# Side-chain requirements for a minibinder against an archaeal N-acetyltransferase

The site on this archaeal N-acetyltransferase posed a mixed chemical problem. Aromatic and aliphatic side chains lay among charged residues and exposed backbone groups, so a binder had to cover nonpolar surface without leaving polar atoms unpartnered. All structures and binding outcomes described here were computed rather than measured.

Target sequence: MNLNWVIGLAPKDLDPLWSQAVIDLFMTETKEKYLTSTLRSLPVEPWAANLFLVDGTGPENLQGLMWTSKLSPEIIRVVAFVIRSELQGNGWGSQCWGHFVTAAKQSGFSMVQLEVRSENTRAIEFYKRRGLEVITQIKGYYKSGLGLMMRGPI

Starting binder, 84 residues: MDDFSVIPFLADDPEISEEFLELLEELKEDVKNGKLTDELSKEFQDRFDEEFGKSEDAEYVFLIVISKKEKEVYLKIFPKIELN

The two are predicted to dock like this:
Amino acid sequence: MNLNWVIGLAPKDLDPLWSQAVIDLFMTETKEKYLTSTLRSLPVEPWAANLFLVDGTGPENLQGLMWTSKLSPEIIRVVAFVIRSELQGNGWGSQCWGHFVTAAKQSGFSMVQLEVRSENTRAIEFYKRRGLEVITQIKGYYKSGLGLMMRGPI
Amino acid sequence: MDDFSVIPFLADDPEISEEFLELLEELKEDVKNGKLTDELSKEFQDRFDEEFGKSEDAEYVFLIVISKKEKEVYLKIFPKIELN
């Protein structure tokens, strides 16, 4: 298997097979079943900082994704960042982040923001190592816990 | 660095009411005129959350982005998802 991060499809460009692959990835990794309609309503436009981890060109081997959305001319939001558990801890997340930062800087962004569950200490550490800090809390964003808003320079 | 702030709140409906727009325009005016202090920013945050915010069953997150450098306010609305 030869995995690579490639520029991925925006939610609105997913066909039924890609939609199912994305939904399956999210279900496996987050235990949430998302509707196609919910995904298609995400305000994520096509661009170089939407990234899929794949082997080849088809949906059958989707192993991770990152979707991002502009909040302002200077701030980009990470909407989704999911990698299959069996691939975590092997540098795939760091590689994705590197591609994302390169694309975001080229587009004029200087800050990144995201939300993360307070219990997800591994993700919080990952983001802190990339220079993000916890800015505030969002009560009610996550069904099972407290949400943290993190932001930092890129 | 206080060049930016983001006010998050949860809502059931992505439709923007006239009352919401009036509060948003009040914020935009203060930002445009350089009148927004940290204290006033917290007051706006409380007003948005109290008047329009919902608890944990809300389906949307509103993000009000304040750029003090550009003197601009942006509104972004996302379906609430747990994908980080």

Each variant made one replacement in the incumbent, the best design up to that point.

## 1. Leucine in place of Phe4

Phe4, on the binder's first strand, rested against target Glu74, Ile75 and Met111. Leucine in its place was predicted to be affinity-neutral and was not retained. It touched only Met111, suggesting that the ring's other contacts contributed little.

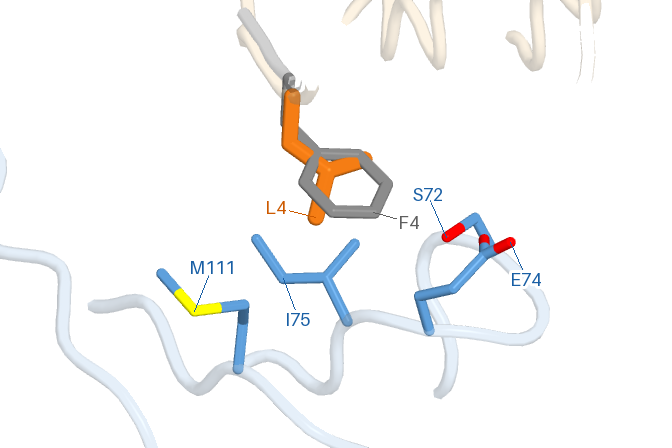
Leucine (orange) in place of binder Phe4 (gray), with target Ser72, Glu74, Ile75 and Met111 in blue. Here and below, any dashes link polar atoms that lie close in one sampled model; the text goes by what most predictions agree on, which may be fewer bonds.

## 2. Methionine in place of Leu63

Leu63, on the binder's second strand, contacted target Leu71 and Arg77. With methionine there, the binder's predicted hold loosened. Methionine kept Leu71 but exchanged Arg77 for target Met149; its flexible chain perhaps fitted less snugly than branched leucine.

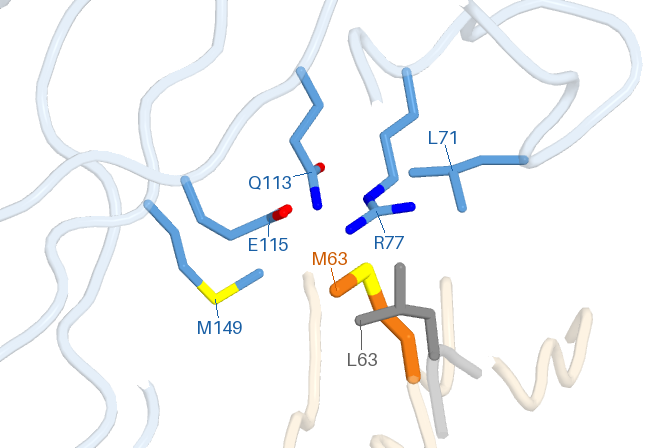
Methionine in place of binder Leu63, with target Leu71, Arg77 and Met149.

## 3. Threonine in place of Val6

The binder's first-strand Val6 lay against target Gln113, Met149 and Arg151. The predicted affinity with threonine roughly equalled the incumbent's, so valine stayed. Threonine hydrogen-bonded to Arg151, but binder Phe78 lost contact with target Ser69, Leu71 and Val79, possibly offsetting the gain.

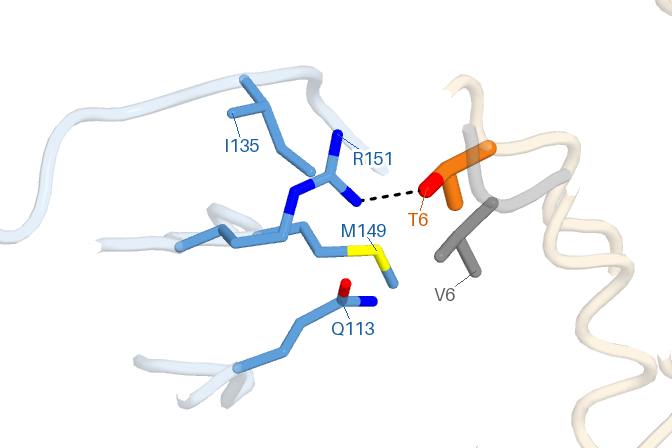
Threonine in place of binder Val6, with target Gln113, Met149 and Arg151.

## 4. Isoleucine in place of Pro8

Further along that strand, binder Pro8 met target Ile138 and Met149. With isoleucine, predicted binding weakened relative to the incumbent. Only the Ile138 contact survived, so the compact ring probably suited this surface better.

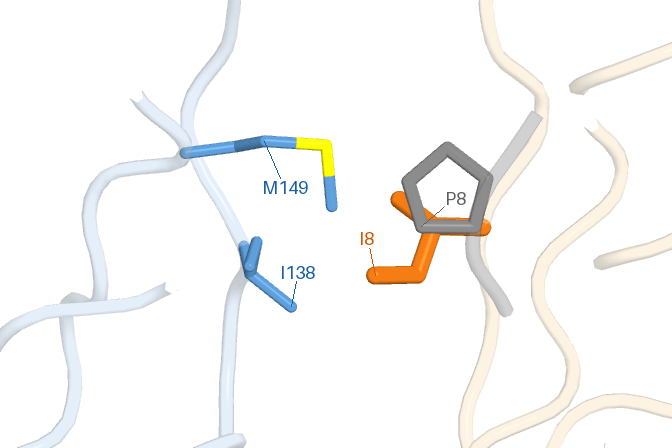
Isoleucine in place of binder Pro8, with target Ile138 and Met149.

## 5. Alanine in place of Leu63

Alanine shortened the binder side chain that had reached target Leu71 and Arg77. The prediction classed this variant as strongly affinity-reducing. Alanine made no stable target contact and presumably left a gap in the nonpolar packing.

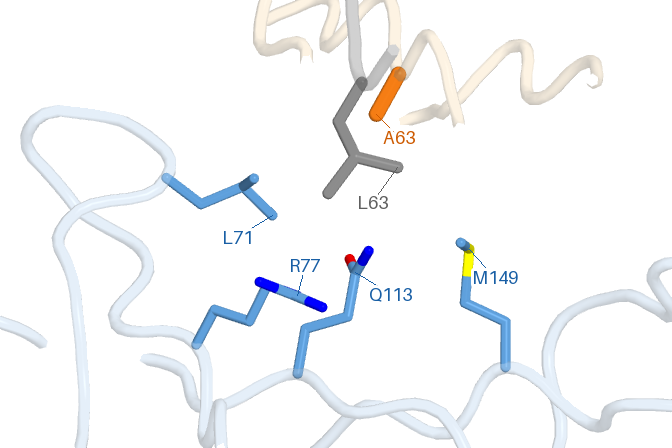
Alanine in place of binder Leu63, with target Leu71, Arg77 and Met149.

## 6. Glutamine in place of Pro79

Pro79, on the binder's third strand, sat against target Thr38, Ser41 and Leu42. With glutamine, the modelled hold loosened greatly. A hydrogen bond to Ser41 replaced that packing, apparently a poor exchange for the ring's fit and backbone restraint.

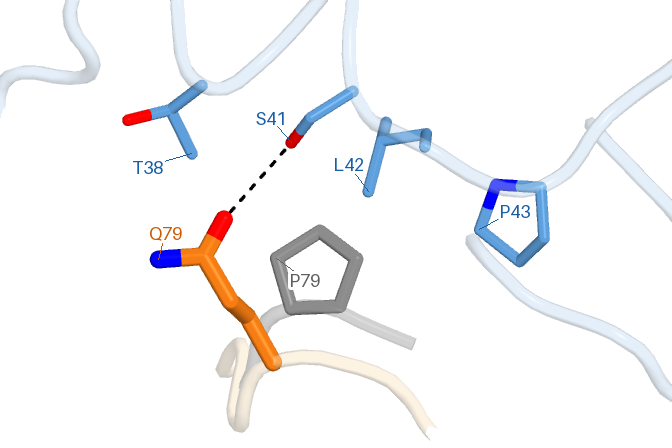
Glutamine in place of binder Pro79, with target Thr38, Ser41 and Leu42.

## 7. Asparagine in place of Glu82

Glu82, in the binder's terminal loop, formed a salt bridge with target Arg117 but lay near the like-charged target Glu32. It also touched target Tyr142 and hydrogen-bonded to the backbone of target Lys143, while its own backbone bonded to target Tyr34. The predicted affinity with asparagine trailed the incumbent's. Only the tyrosine contacts remained, and relief of the repulsion seemingly did not repay the lost polar interactions.

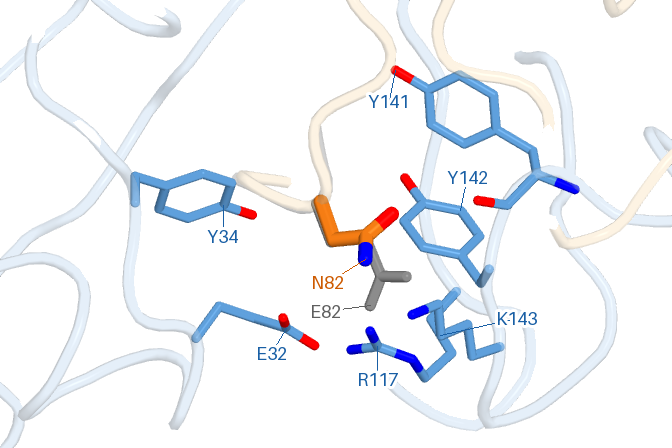
Asparagine in place of binder Glu82, with target Glu32, Arg117, Tyr142 and Lys143.

## 8. Histidine in place of Glu70

Binder loop residue Glu70 held a negative charge near target Glu74. With histidine, predicted binding was essentially unchanged, and the incumbent stood. A hydrogen bond to Glu74 replaced the repulsion, but water may have screened both interactions.

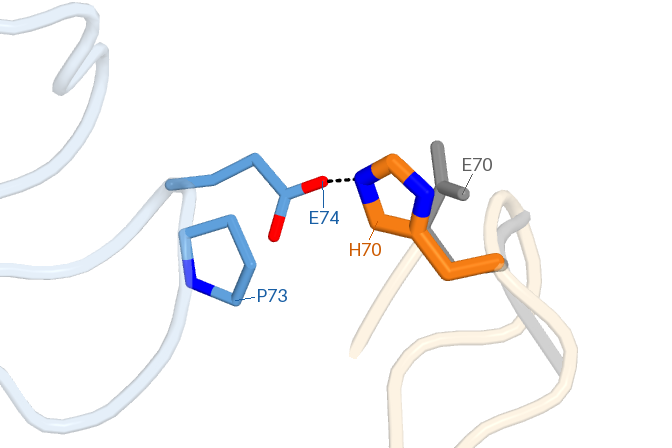
Histidine in place of binder Glu70, with target Pro73 and Glu74.

## 9. Histidine in place of Pro79

Histidine put an aromatic ring where binder Pro79 had met target Thr38, Ser41 and Leu42. The replacement was computed to be strongly affinity-reducing. Histidine touched only Thr38 and, like glutamine, probably lacked the compact rigidity this position needed.

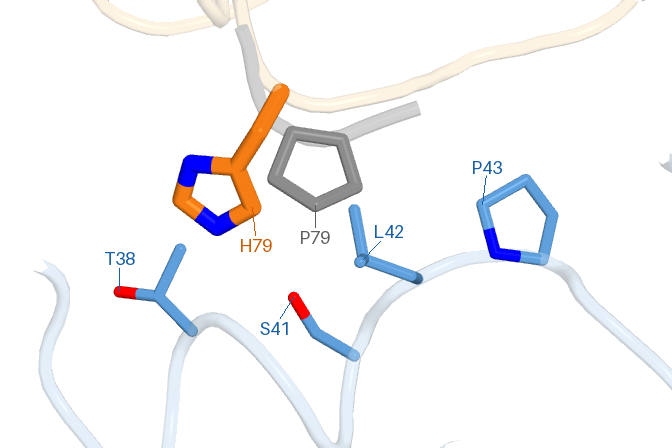
Histidine in place of binder Pro79, with target Thr38, Ser41 and Leu42.

## 10. Valine in place of Phe78

The binder's third-strand Phe78 spanned target Pro43, Ser69, Leu71, Arg77 and Val79. With valine, the predicted hold loosened sharply. Valine reached only Pro43 and was likely too short to bridge this patch.

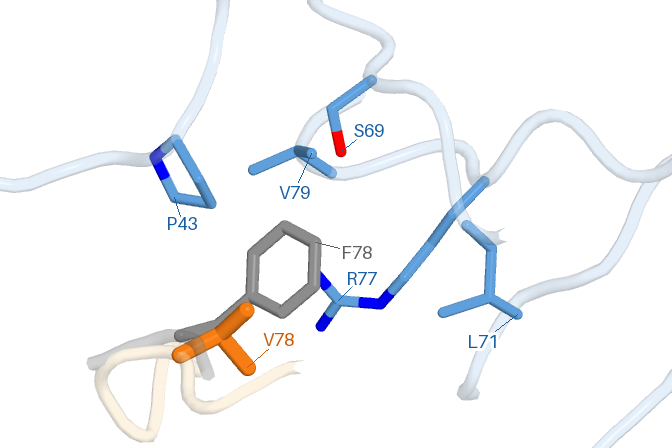
Valine in place of binder Phe78, with target Pro43, Leu71, Arg77 and Val79.

## 11. Proline in place of Glu82

Proline removed the binder carboxylate that had paired with target Arg117 and lain near target Glu32. The predicted affinity exceeded the incumbent's, and this variant became the new incumbent. Proline kept the backbone bond to target Tyr34 and lay against both target Tyr141 and Tyr142. Since asparagine had also removed the charge, the benefit probably came from ring packing and a stiffer loop, which together could outweigh the lost salt bridge.

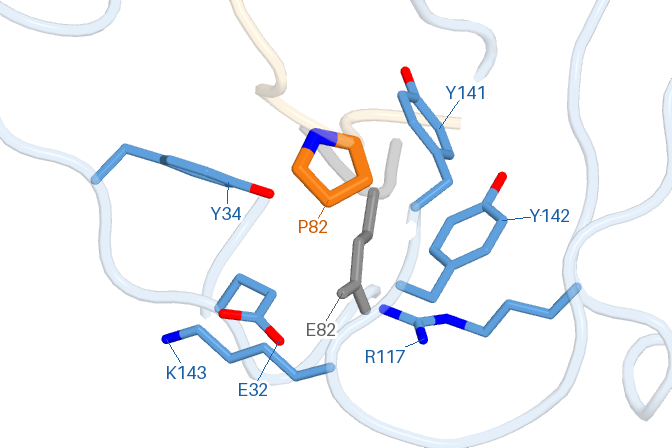
Proline in place of binder Glu82, with target Tyr34, Arg117, Tyr141 and Tyr142.

## 12. Glycine in place of Leu83

In the new incumbent, binder Leu83 nestled among target Phe26, Tyr34, Leu42, Trp67 and Ala80. Glycine was predicted to be strongly affinity-reducing. It merely grazed target Thr30 and Tyr142, and binder Pro82 lost its tyrosine packing. An emptied hydrophobic pocket and a more mobile loop were the likely causes.

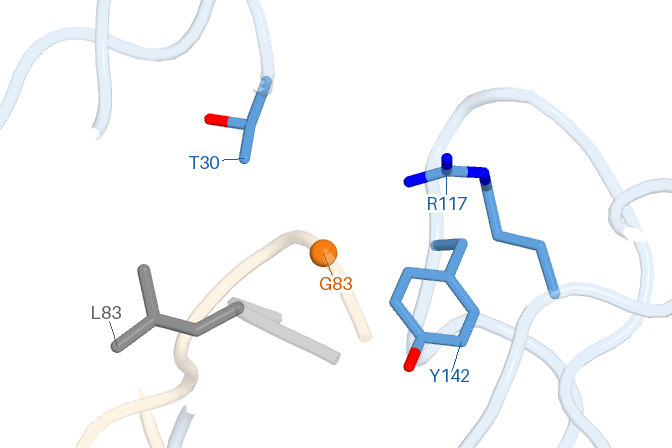
Glycine in place of binder Leu83, the old binder overlaid on the new pose, with target Thr30, Arg117 and Tyr142.

## 13. Glutamine in place of Asn84

The binder's terminal Asn84 hydrogen-bonded to the target backbone at Phe81 and Glu115, and to target Tyr127 and Tyr142. With glutamine, the modelled hold loosened. The bond to target Phe81 shifted to target Val78 while the others persisted, suggesting that the extra methylene placed the amide less favorably.

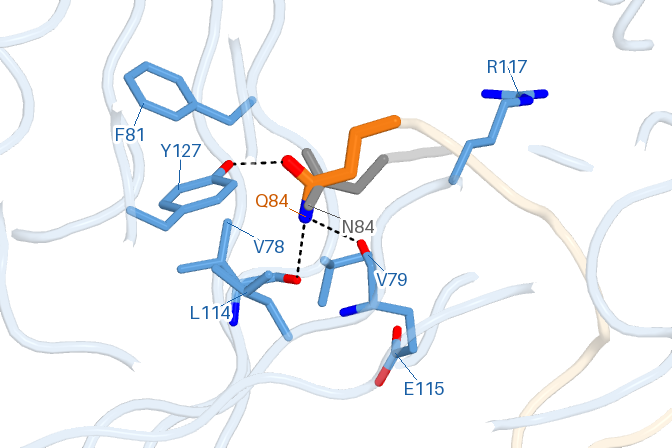
Glutamine in place of binder Asn84, with target Val78, Phe81, Glu115 and Tyr127.

## 14. Tryptophan in place of Phe78

Binder Phe78 now contacted target Pro43 and Arg77. The predicted affinity with tryptophan trailed the incumbent's by a wide margin. The indole kept both partners and added target Leu71, so the contacts did not explain the result; its bulk may have strained the fit.

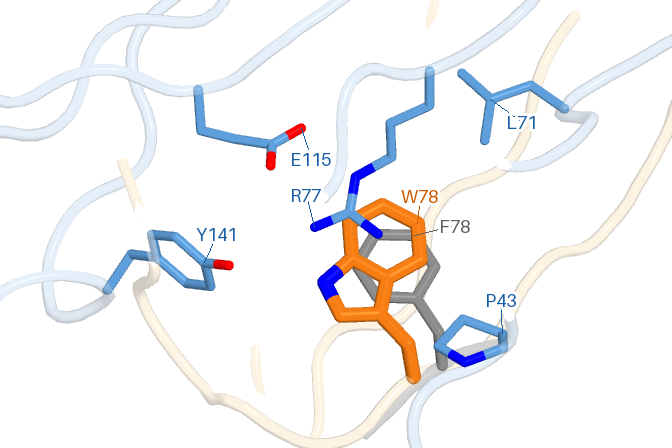
Tryptophan in place of binder Phe78, with target Pro43, Leu71 and Arg77.

## 15. Phenylalanine in place of Ile81

Binder loop residue Ile81 leaned on target Tyr34, Thr38 and Leu42. With phenylalanine, computed binding weakened. The ring additionally reached target Phe26 and Leu39, but binder Asn84 lost its bonds to target Glu115 and Tyr127. The larger group probably displaced the end of the loop.

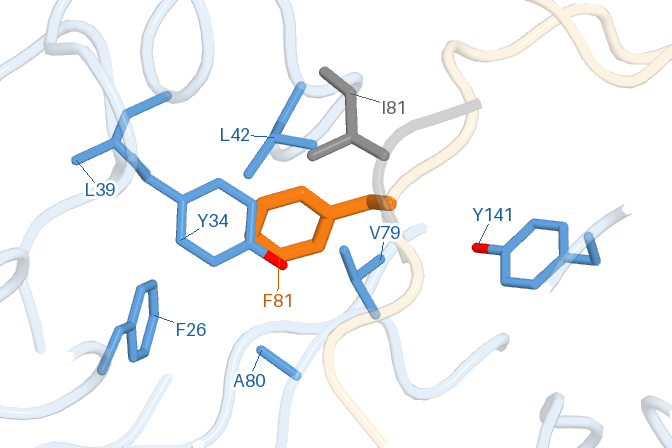
Phenylalanine in place of binder Ile81, with target Phe26, Tyr34, Leu39 and Leu42.

## 16. Threonine in place of Val6

In the binder carrying Pro82, Val6 touched only target Ile135. Threonine was predicted to be affinity-enhancing and was carried forward. It hydrogen-bonded to target Gln113 as well as Arg151. The Gln113 bond, absent in variant 3, may explain why the same replacement now helped.

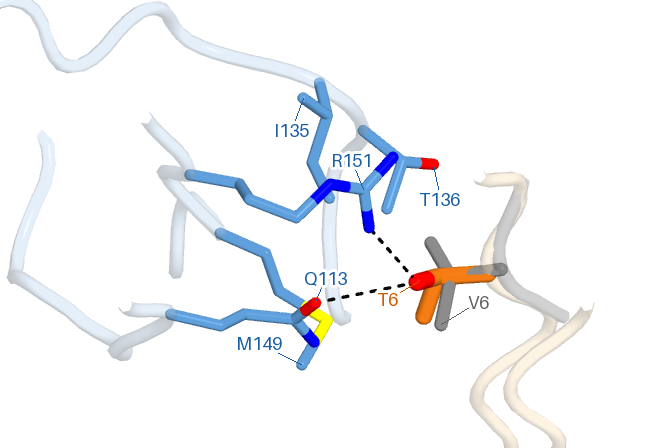
Threonine in place of binder Val6, with target Gln113, Ile135 and Arg151.

## 17. Glycine in place of Leu83

With Thr6 and Pro82 in the binder, its Leu83 contacted target Phe26, Tyr34, Leu42, Trp67, Val79 and Ala80. With glycine, the predicted hold again loosened greatly. Glycine only brushed target Arg117, and binder Pro79, Ile81 and Pro82 each lost packing, suggesting that leucine anchored the whole segment.

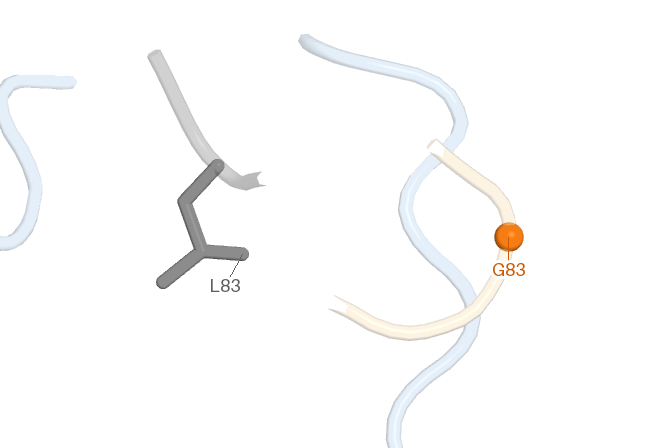
Glycine in place of binder Leu83, the old binder overlaid on the new pose.

## What the predictions favored

The best design was variant 16, with threonine in place of Val6 and proline in place of Glu82. Its predicted binding was far better than the starting design's, and its interface was modelled with confidence.

Final sequence: MDDFSTIPFLADDPEISEEFLELLEELKEDVKNGKLTDELSKEFQDRFDEEFGKSEDAEYVFLIVISKKEKEVYLKIFPKIPLN

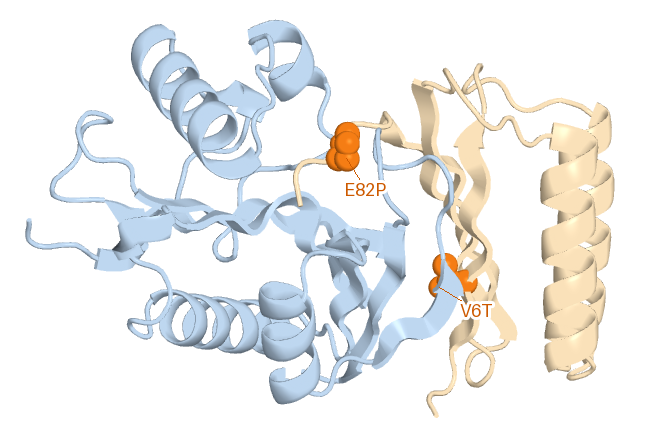
The final complex, with the target pale blue, the binder pale orange and binder Thr6 and Pro82 as orange spheres.

The predictions favored closely sized nonpolar side chains at the binder positions that appeared to carry the interface: leucine at 63 against target Leu71, phenylalanine at 78 across target Pro43 and Arg77, proline at 79 beside target Ser41, and leucine at 83 in the aromatic pocket. They also preferred compact proline at binder position 8, isoleucine at 81, and proline at 82 against the target's tyrosines. Short polar groups suited binder position 84, where asparagine met the target backbone, and position 6, where threonine helped once Pro82 was present. Binder positions 4 and 70 tolerated the replacements tried.

The predictions argued against truncating the hydrophobic anchors, trading binder Pro79 for a larger polar residue, or removing the salt bridge at binder position 82 without compensation. They also disfavored enlarging binder residues 78, 81 and 84, even where the larger side chain touched more of the target.